Nanobody substitutions at the surface of precorrin-2 dehydrogenase

An arginine, the last in a tight cluster of basic residues on one helix, marked the site explored on precorrin-2 dehydrogenase from Pediococcus claussenii. The binder was a nanobody, numbered sequentially along its chain and not by an antibody scheme. All structures and outcomes were predictions about the interface, untested by experiment.

Target sequence: MYPVMLNLKNKKVVIVGGGMVAARKLRGLQSENAQITIISPQVDFEINPNKVRWIKADYLPELTKDADIVFACTNDKAVNQMIYQDAAQHQWINNVSNKESSDLYNVSVVQDEAVTYAISTNGTNPALAKKTRIRLQEFLKIKRKEE

Starting nanobody: QVQLVESGGGLVQAGGSLRLSCAASGRIDDSYEMGWFRQAQGKEREFVATIITDGGYRYYTNSVKGRFTISRDDATNTVYLQMNSLKPEDTAIYYCAAIADDYFDDDNFEDYVIYWGQGTQVTVSS

Computed backbone of the complex, before any changes:
Amino acid sequence: MYPVMLNLKNKKVVIVGGGMVAARKLRGLQSENAQITIISPQVDFEINPNKVRWIKADYLPELTKDADIVFACTNDKAVNQMIYQDAAQHQWINNVSNKESSDLYNVSVVQDEAVTYAISTNGTNPALAKKTRIRLQEFLKIKRKEE
Amino acid sequence: QVQLVESGGGLVQAGGSLRLSCAASGRIDDSYEMGWFRQAQGKEREFVATIITDGGYRYYTNSVKGRFTISRDDATNTVYLQMNSLKPEDTAIYYCAAIADDYFDDDNFEDYVIYWGQGTQVTVSS
């Protein structure tokens, strides 16, 4: 995997799904100035309709054709795989149910003033990523007290 | 270090109600979800409920839907679990948890817990 910072300003980002995973993806995107669309027959969380477009429907390939990035976050692994398989070459897909069918992953982030720390096990070890985040947060807290 | 302190546990008759509180000491920022887990004697710890502060989303395990309500008071940094229509099978140690919100791959919420409380006992007699 190649680590990057993405500038999502004016990029078309689609979240397919309306449950907890979709809510977490939306939370991470809200400050990025992307054009955000949610595709789901039901959304179990509050959305700001001035910032997020909601298409109240099941997934269809036409609904994601213009997206730059798609988060496939449905509770149906077969639908998530279909979203990946339907993608055009220029589209970047995160299939949350299968890392092997993903072009990108979210990483664990620690923000310390102006510094962003990103922690990734390339989706292979959530327990290690969690432990590392805790250790880093505690280290940065101690360092600030001593300086 | 965040410390989570639960209170409000106790003994209650079946059909009764209890309200659990979880006070956080230390700094909790917007990168954590707050939630509740429980562990009955001799069983694995299981997810009960979580709340996302940004969107007001509340998520519950199926066995407590309609009976339990999670809420959060951001001014006091306190999370509550209102437990109604209690059943003997709700008997457990209840743990407050701070959950990483930047790991979104599945519903295995325990894998994303960063801080645990020490737990409070809830006992429901028949």

The first mutant, Y103G in CDR3, was favored by the calculation and became the working design. The starting nanobody could not be placed reliably, whereas this one docked with G103 grazing target N106 and V107. Glycine may have freed the loop to settle, but such faint contacts did not establish a cause.

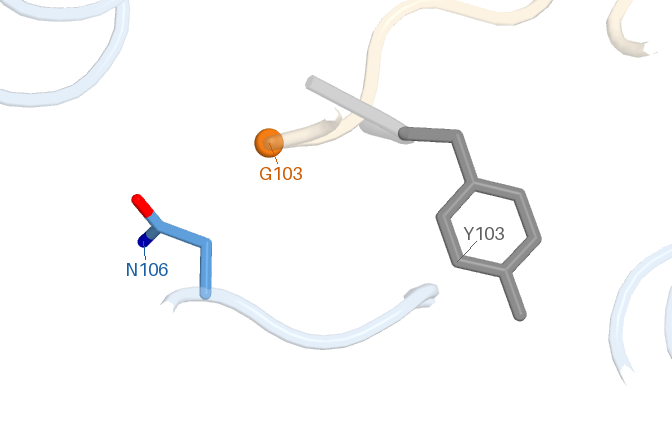
Y103G beside target N106, with the old binder laid onto the new pose, the old side chain gray, the new residue orange and the target blue. Dashes in these pictures mark polar contacts in a single prediction; the text follows the consensus of the predictions, so the two can differ.

Combining G103F, F109P and D111S in CDR3 made little difference, and the set was dropped. F103 rested against target R24, proline kept the contact of F109 with target M20, and the S111 backbone hydrogen-bonded to target K130, which aspartate had only brushed. Extra contacts did not guarantee a better design.

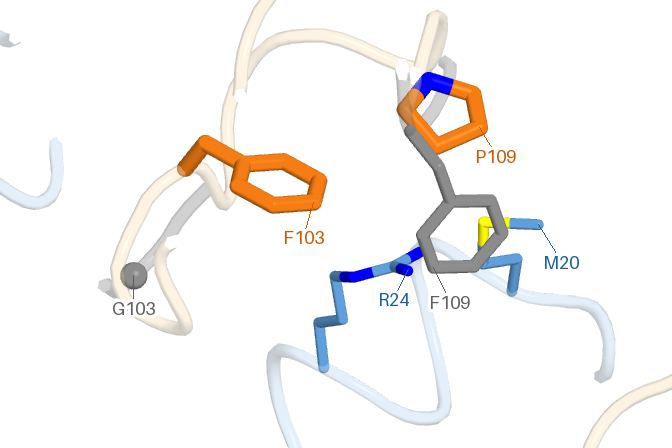
G103F and F109P near target M20 and R24, with the old binder overlaid on the new pose.

The calculation was indifferent to D29E in CDR1, so aspartate stayed. The longer acid exchanged a glancing contact with target R144 for an equally faint one with target Q137.

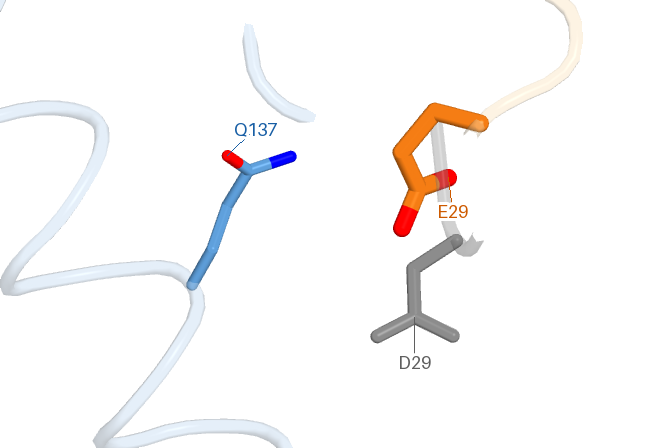
D29E near target Q137, with the old binder overlaid on the new pose.

D29P, Y57F and D102N together were disfavored, leaving no reliable pose. In the working design, Y57 of CDR2 lay against target G19, M20, A23, D44 and F45 and hydrogen-bonded to the M20 backbone. D102 of CDR3 hydrogen-bonded to target S108 and formed a salt bridge with target R133. The missing hydroxyl, the lost charge or a stiffened CDR1 could each have been responsible.

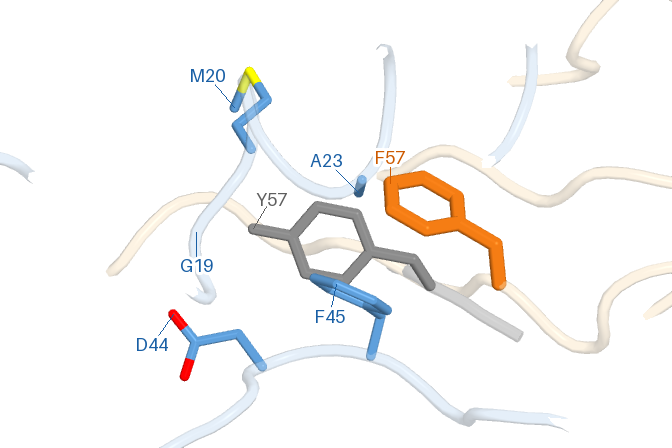
Y57F among target G19, M20, A23, D44 and F45.

A mutant with S31A in CDR1 and D101I and F109M in CDR3 came out about level and was set aside. Position 31 remained marginal. Isoleucine kept the packing of D101 against target R27 without its salt bridge, while M109 reached target R24 as well as M20. Gains and losses may have cancelled.

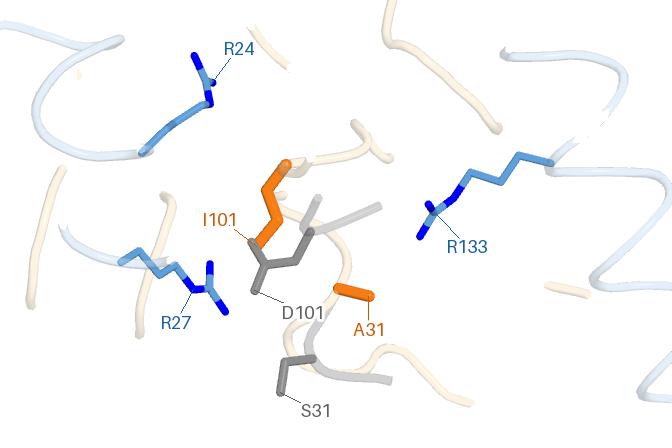
D101I and S31A with target R24, R27 and R133.

D102H, F104Y and F109M, all in CDR3, were neither favored nor disfavored as a group and were not kept. Position 102 left target S108 and R133 to hydrogen-bond with target R24, while position 104 moved from that arginine to target Y105, N122 and G123. The rearranged loop apparently made up for the lost salt bridge.

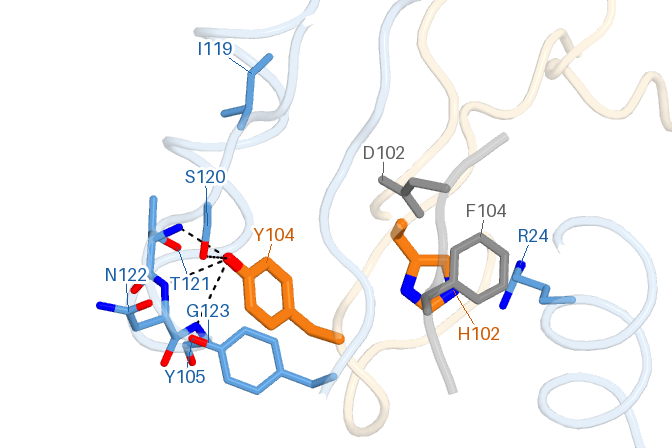
F104Y and D102H with target R24, Y105, N122 and G123, the old binder superposed on the new pose.

The calculation favored E33D, I52W and A100Y, one in each CDR, and all three entered the working design. The shorter acid at 33 switched its salt bridge from target R24 to R27, which binder D54 also engaged. W52 covered target A23, R24 and R27, where isoleucine had met M20, R24 and R27. Y100 replaced an alanine that hardly reached the target, packing against target R133 and Q137 and hydrogen-bonding to the target V109 backbone. Acids and aromatic rings both suit arginine, although no single substitution could be credited.

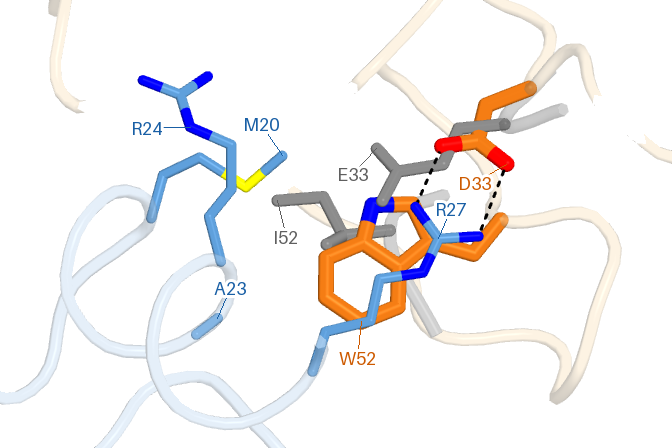
I52W and E33D beside target M20, A23, R24 and R27.

Reversing a charge with D102R was disfavored. The aspartate had hydrogen-bonded to target S108 and V109 and paired with target R133, whereas the arginine ended up near positively charged target R27. Binder D54 lost its salt bridge and Y100 its hydrogen bond, suggesting that repulsion had unsettled the wider interface.

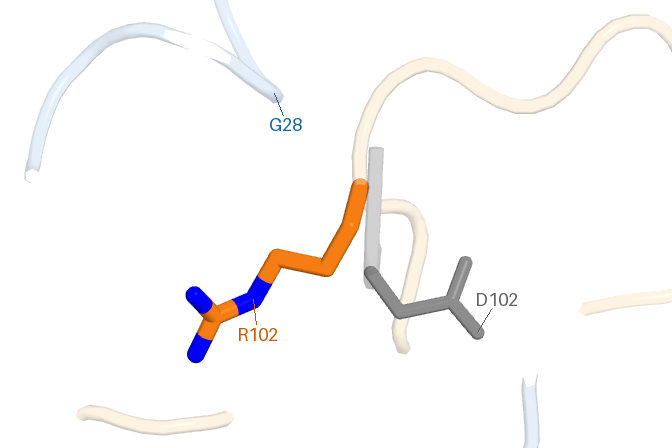
D102R near target G28, with the old binder overlaid on the new pose.

Restoring tyrosine with G103Y had no appreciable effect, and glycine was retained. The ring lay against target G28, N106 and V109, where glycine had only skimmed N106. The earlier advantage of glycine therefore seemed to depend on the surrounding sequence.

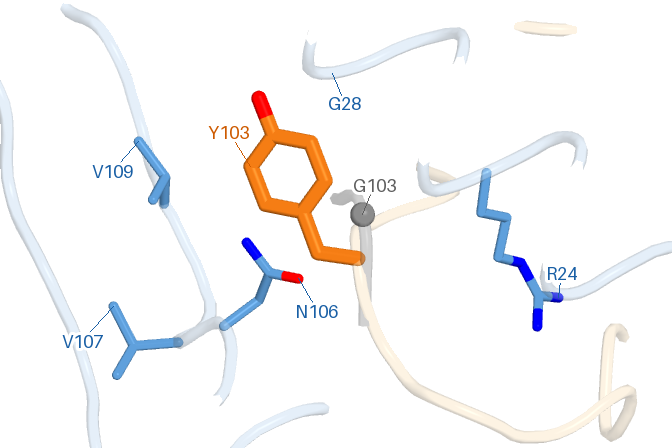
G103Y among target R24, G28, N106, V107 and V109.

D54L in CDR2 was disfavored by the calculation. Leucine gave up the salt bridge to target R27 and scarcely reached target Q30. Binder Y57 gained packing and binder R58 paired with target E46, but these apparently did not compensate.

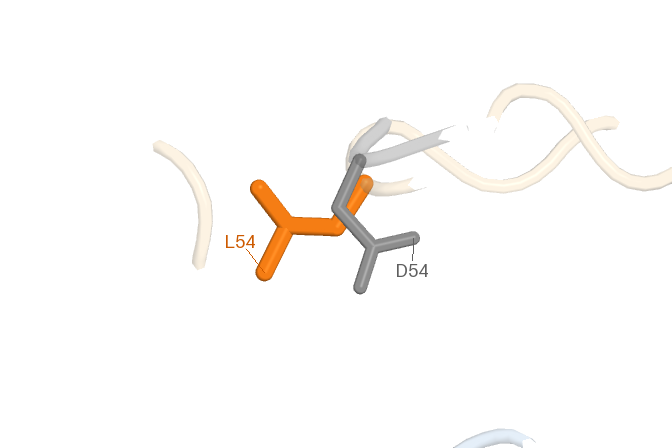
D54L, with the old binder overlaid on the new pose and no target residue near enough to draw.

Y32S in CDR1 left the prediction essentially unchanged and was not adopted. Tyrosine had only brushed target Q137 and K141, and serine made no lasting contact, so the ring probably contributed little.

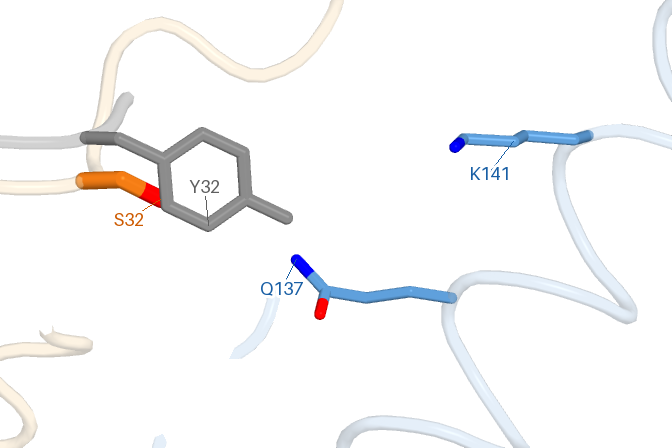
Y32S with target Q137 and K141.

The calculation strongly disfavored V113Q in CDR3, and the mutant could not be docked with confidence. The slight contact of valine with target K130 did not explain so large a loss. Its compact, nonpolar side chain may have supported the shape of the loop.

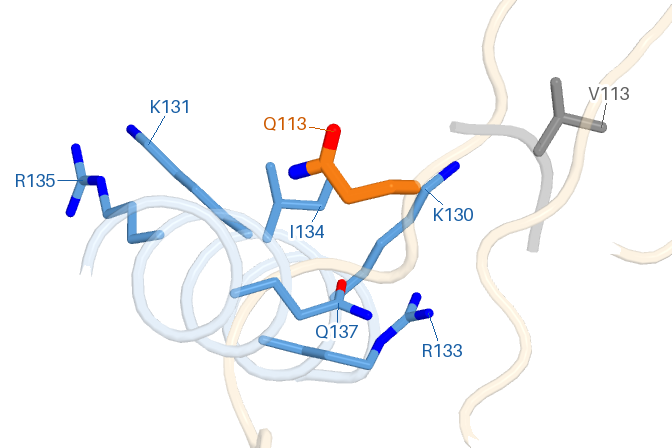
V113Q laid onto the earlier design's pose, near target K130, R133, I134 and Q137.

D33T in CDR1 was heavily disfavored, with no dependable pose remaining. Neutral threonine could not reproduce the salt bridge from aspartate to target R27. Because this substitution came alone, it suggested that the charge pair anchored the interface.

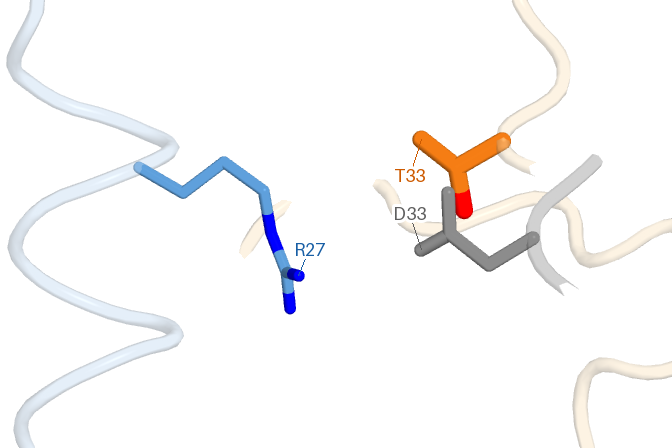
D33T beside target R27.

The CDR3 combination D102Y, F104P and F109P was disfavored. Y102 lay against target R24, abandoning the bonds of aspartate to target S108, V109 and R133. P104 lost the packing of phenylalanine on target S108, while P109 still met target M20. Losing the aspartate was a plausible cause, though histidine had been tolerated there in an earlier combination and the prolines may have mattered too.

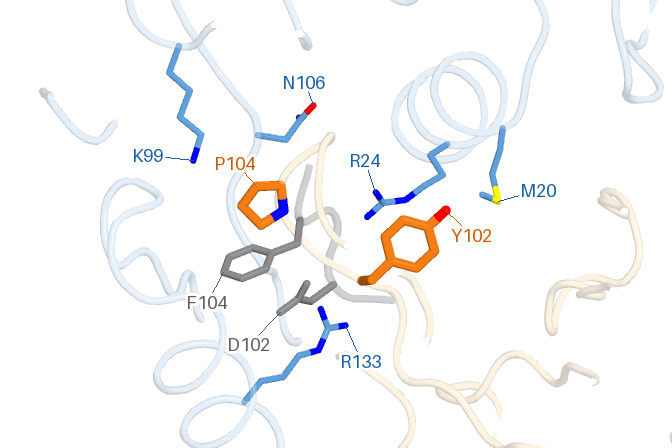
D102Y and F104P with target M20, R24, K99, N106 and R133, the old binder superposed on the new pose.

R58Q in CDR2, joined by D101Q, F104P and I114D in CDR3, was strongly favored by the calculation and gave the new working design. D114 formed a salt bridge with target R133, which isoleucine had merely grazed. Q101 traded a salt bridge with target R27 for packing, and its backbone hydrogen-bonded to target R24. Position 58, previously out of contact, now brushed target D44, and P104 touched target S108 more lightly than phenylalanine had.

Elsewhere, the binder Y100 backbone bonded to target R24, and binder D102 paired backbone to backbone with target V109 while leaving S108. Binder D54 lost its salt bridge, which was evidently dispensable here. The new charge pair and a reseated CDR3 may have driven the gain, but the four substitutions were not separated.

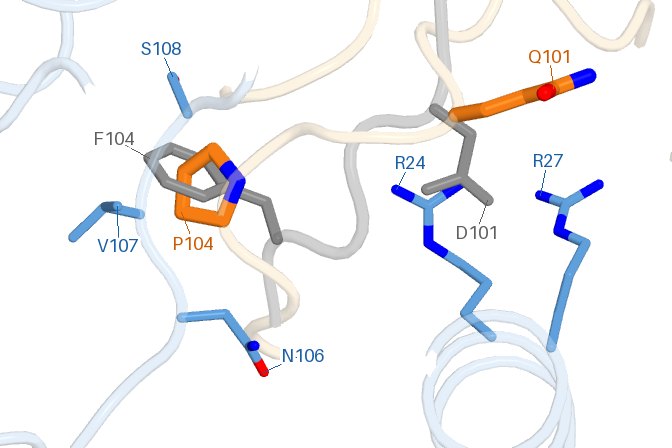
F104P and D101Q with target R24, R27, N106, V107 and S108.

D107T in CDR3 was disfavored. Aspartate had rested against target S97, whereas threonine only skirted target V21 and V96. Nearby, binder D105 shifted its salt bridge from target R24 to K25, and binder Y100 lost its backbone bond to R24. The aspartate may thus have helped position its neighbors.

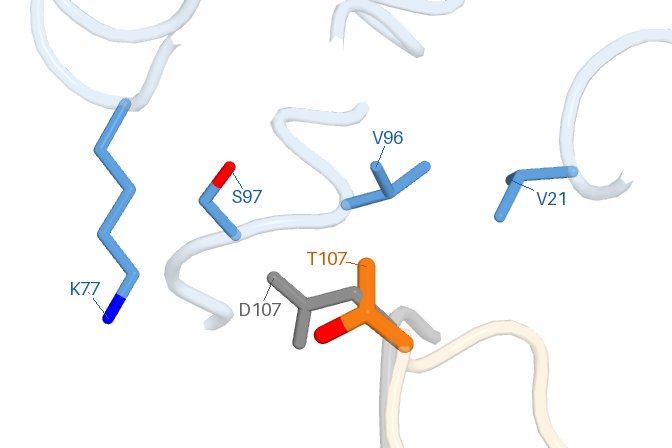
D107T among target V21, K77, V96 and S97.

The calculation favored W52Y in CDR2, and it was carried forward. The smaller ring stayed on target R27 but released target A23, which binder Y59 now covered. Binder Y57 gained a hydrogen bond to the target E46 backbone, and framework N62 gained one to target Q42. Tyrosine probably let this face of the nanobody settle closer.

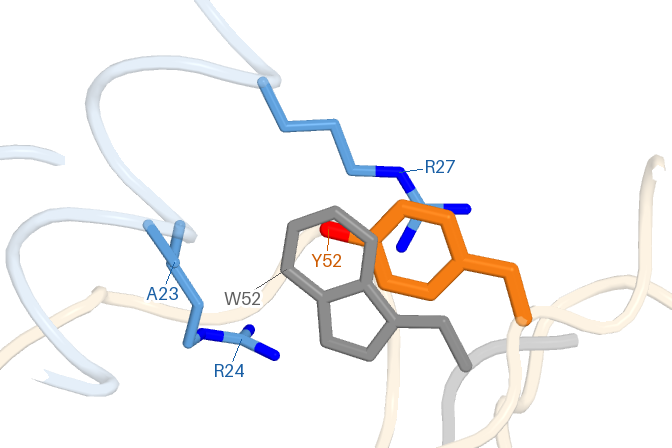
W52Y beside target A23, R24 and R27.

Y52R was sharply disfavored. Arginine still lay against target R27, but now set like charges side by side, and binder Y57, N62 and K65 lost hydrogen bonds to target E46 and D44. Since isoleucine, tryptophan and tyrosine had all been accommodated here, repulsion was the likeliest explanation.

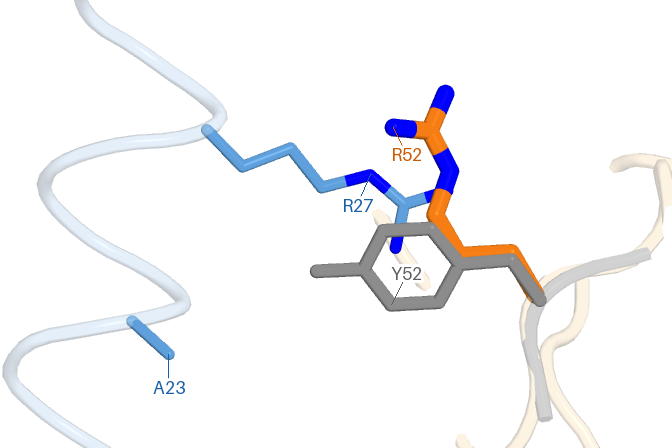
Y52R beside target A23 and R27.

The best design overall was therefore the W52Y mutant, which differed from the start by E33D, I52Y, R58Q, A100Y, D101Q, Y103G, F104P and I114D. The calculation favored it over the starting nanobody by a wide margin and modelled its interface with confidence.

Final nanobody: QVQLVESGGGLVQAGGSLRLSCAASGRIDDSYDMGWFRQAQGKEREFVATIYTDGGYQYYTNSVKGRFTISRDDATNTVYLQMNSLKPEDTAIYYCAAIYQDGPDDDNFEDYVDYWGQGTQVTVSS

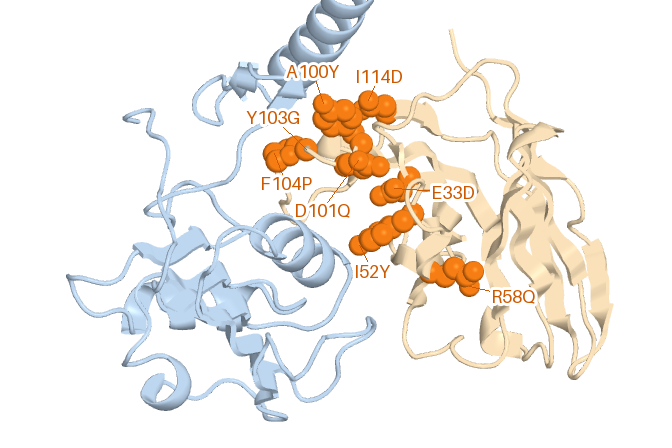
The whole final complex, with the target pale blue, the binder pale orange and side chains that differ from the start as orange spheres.

The predictions favored a binder that met this basic surface with acids and aromatic rings. Target R27 was held by binder D33 and D54, with Y52 and Q101 packed against it. Binder D105 paired with target R24, D114 with target K130 and R133, and D29 with target K141. Target M20 called for nonpolar partners, supplied by binder F37, F47, I99 and F109. In CDR3, Y100 and D102 hydrogen-bonded to the target strand at V109, and D107 to target V96 and S97, while binder Y57, N62 and K65 bonded along target Q42 to E46.

The predictions argued against arginine at binder positions 52 and 102, where it approached target R27, and against replacing the aspartates at 33 and 107 with threonine or that at 54 with leucine. They also favored keeping valine over glutamine at 113, however minor its contact with the target had looked.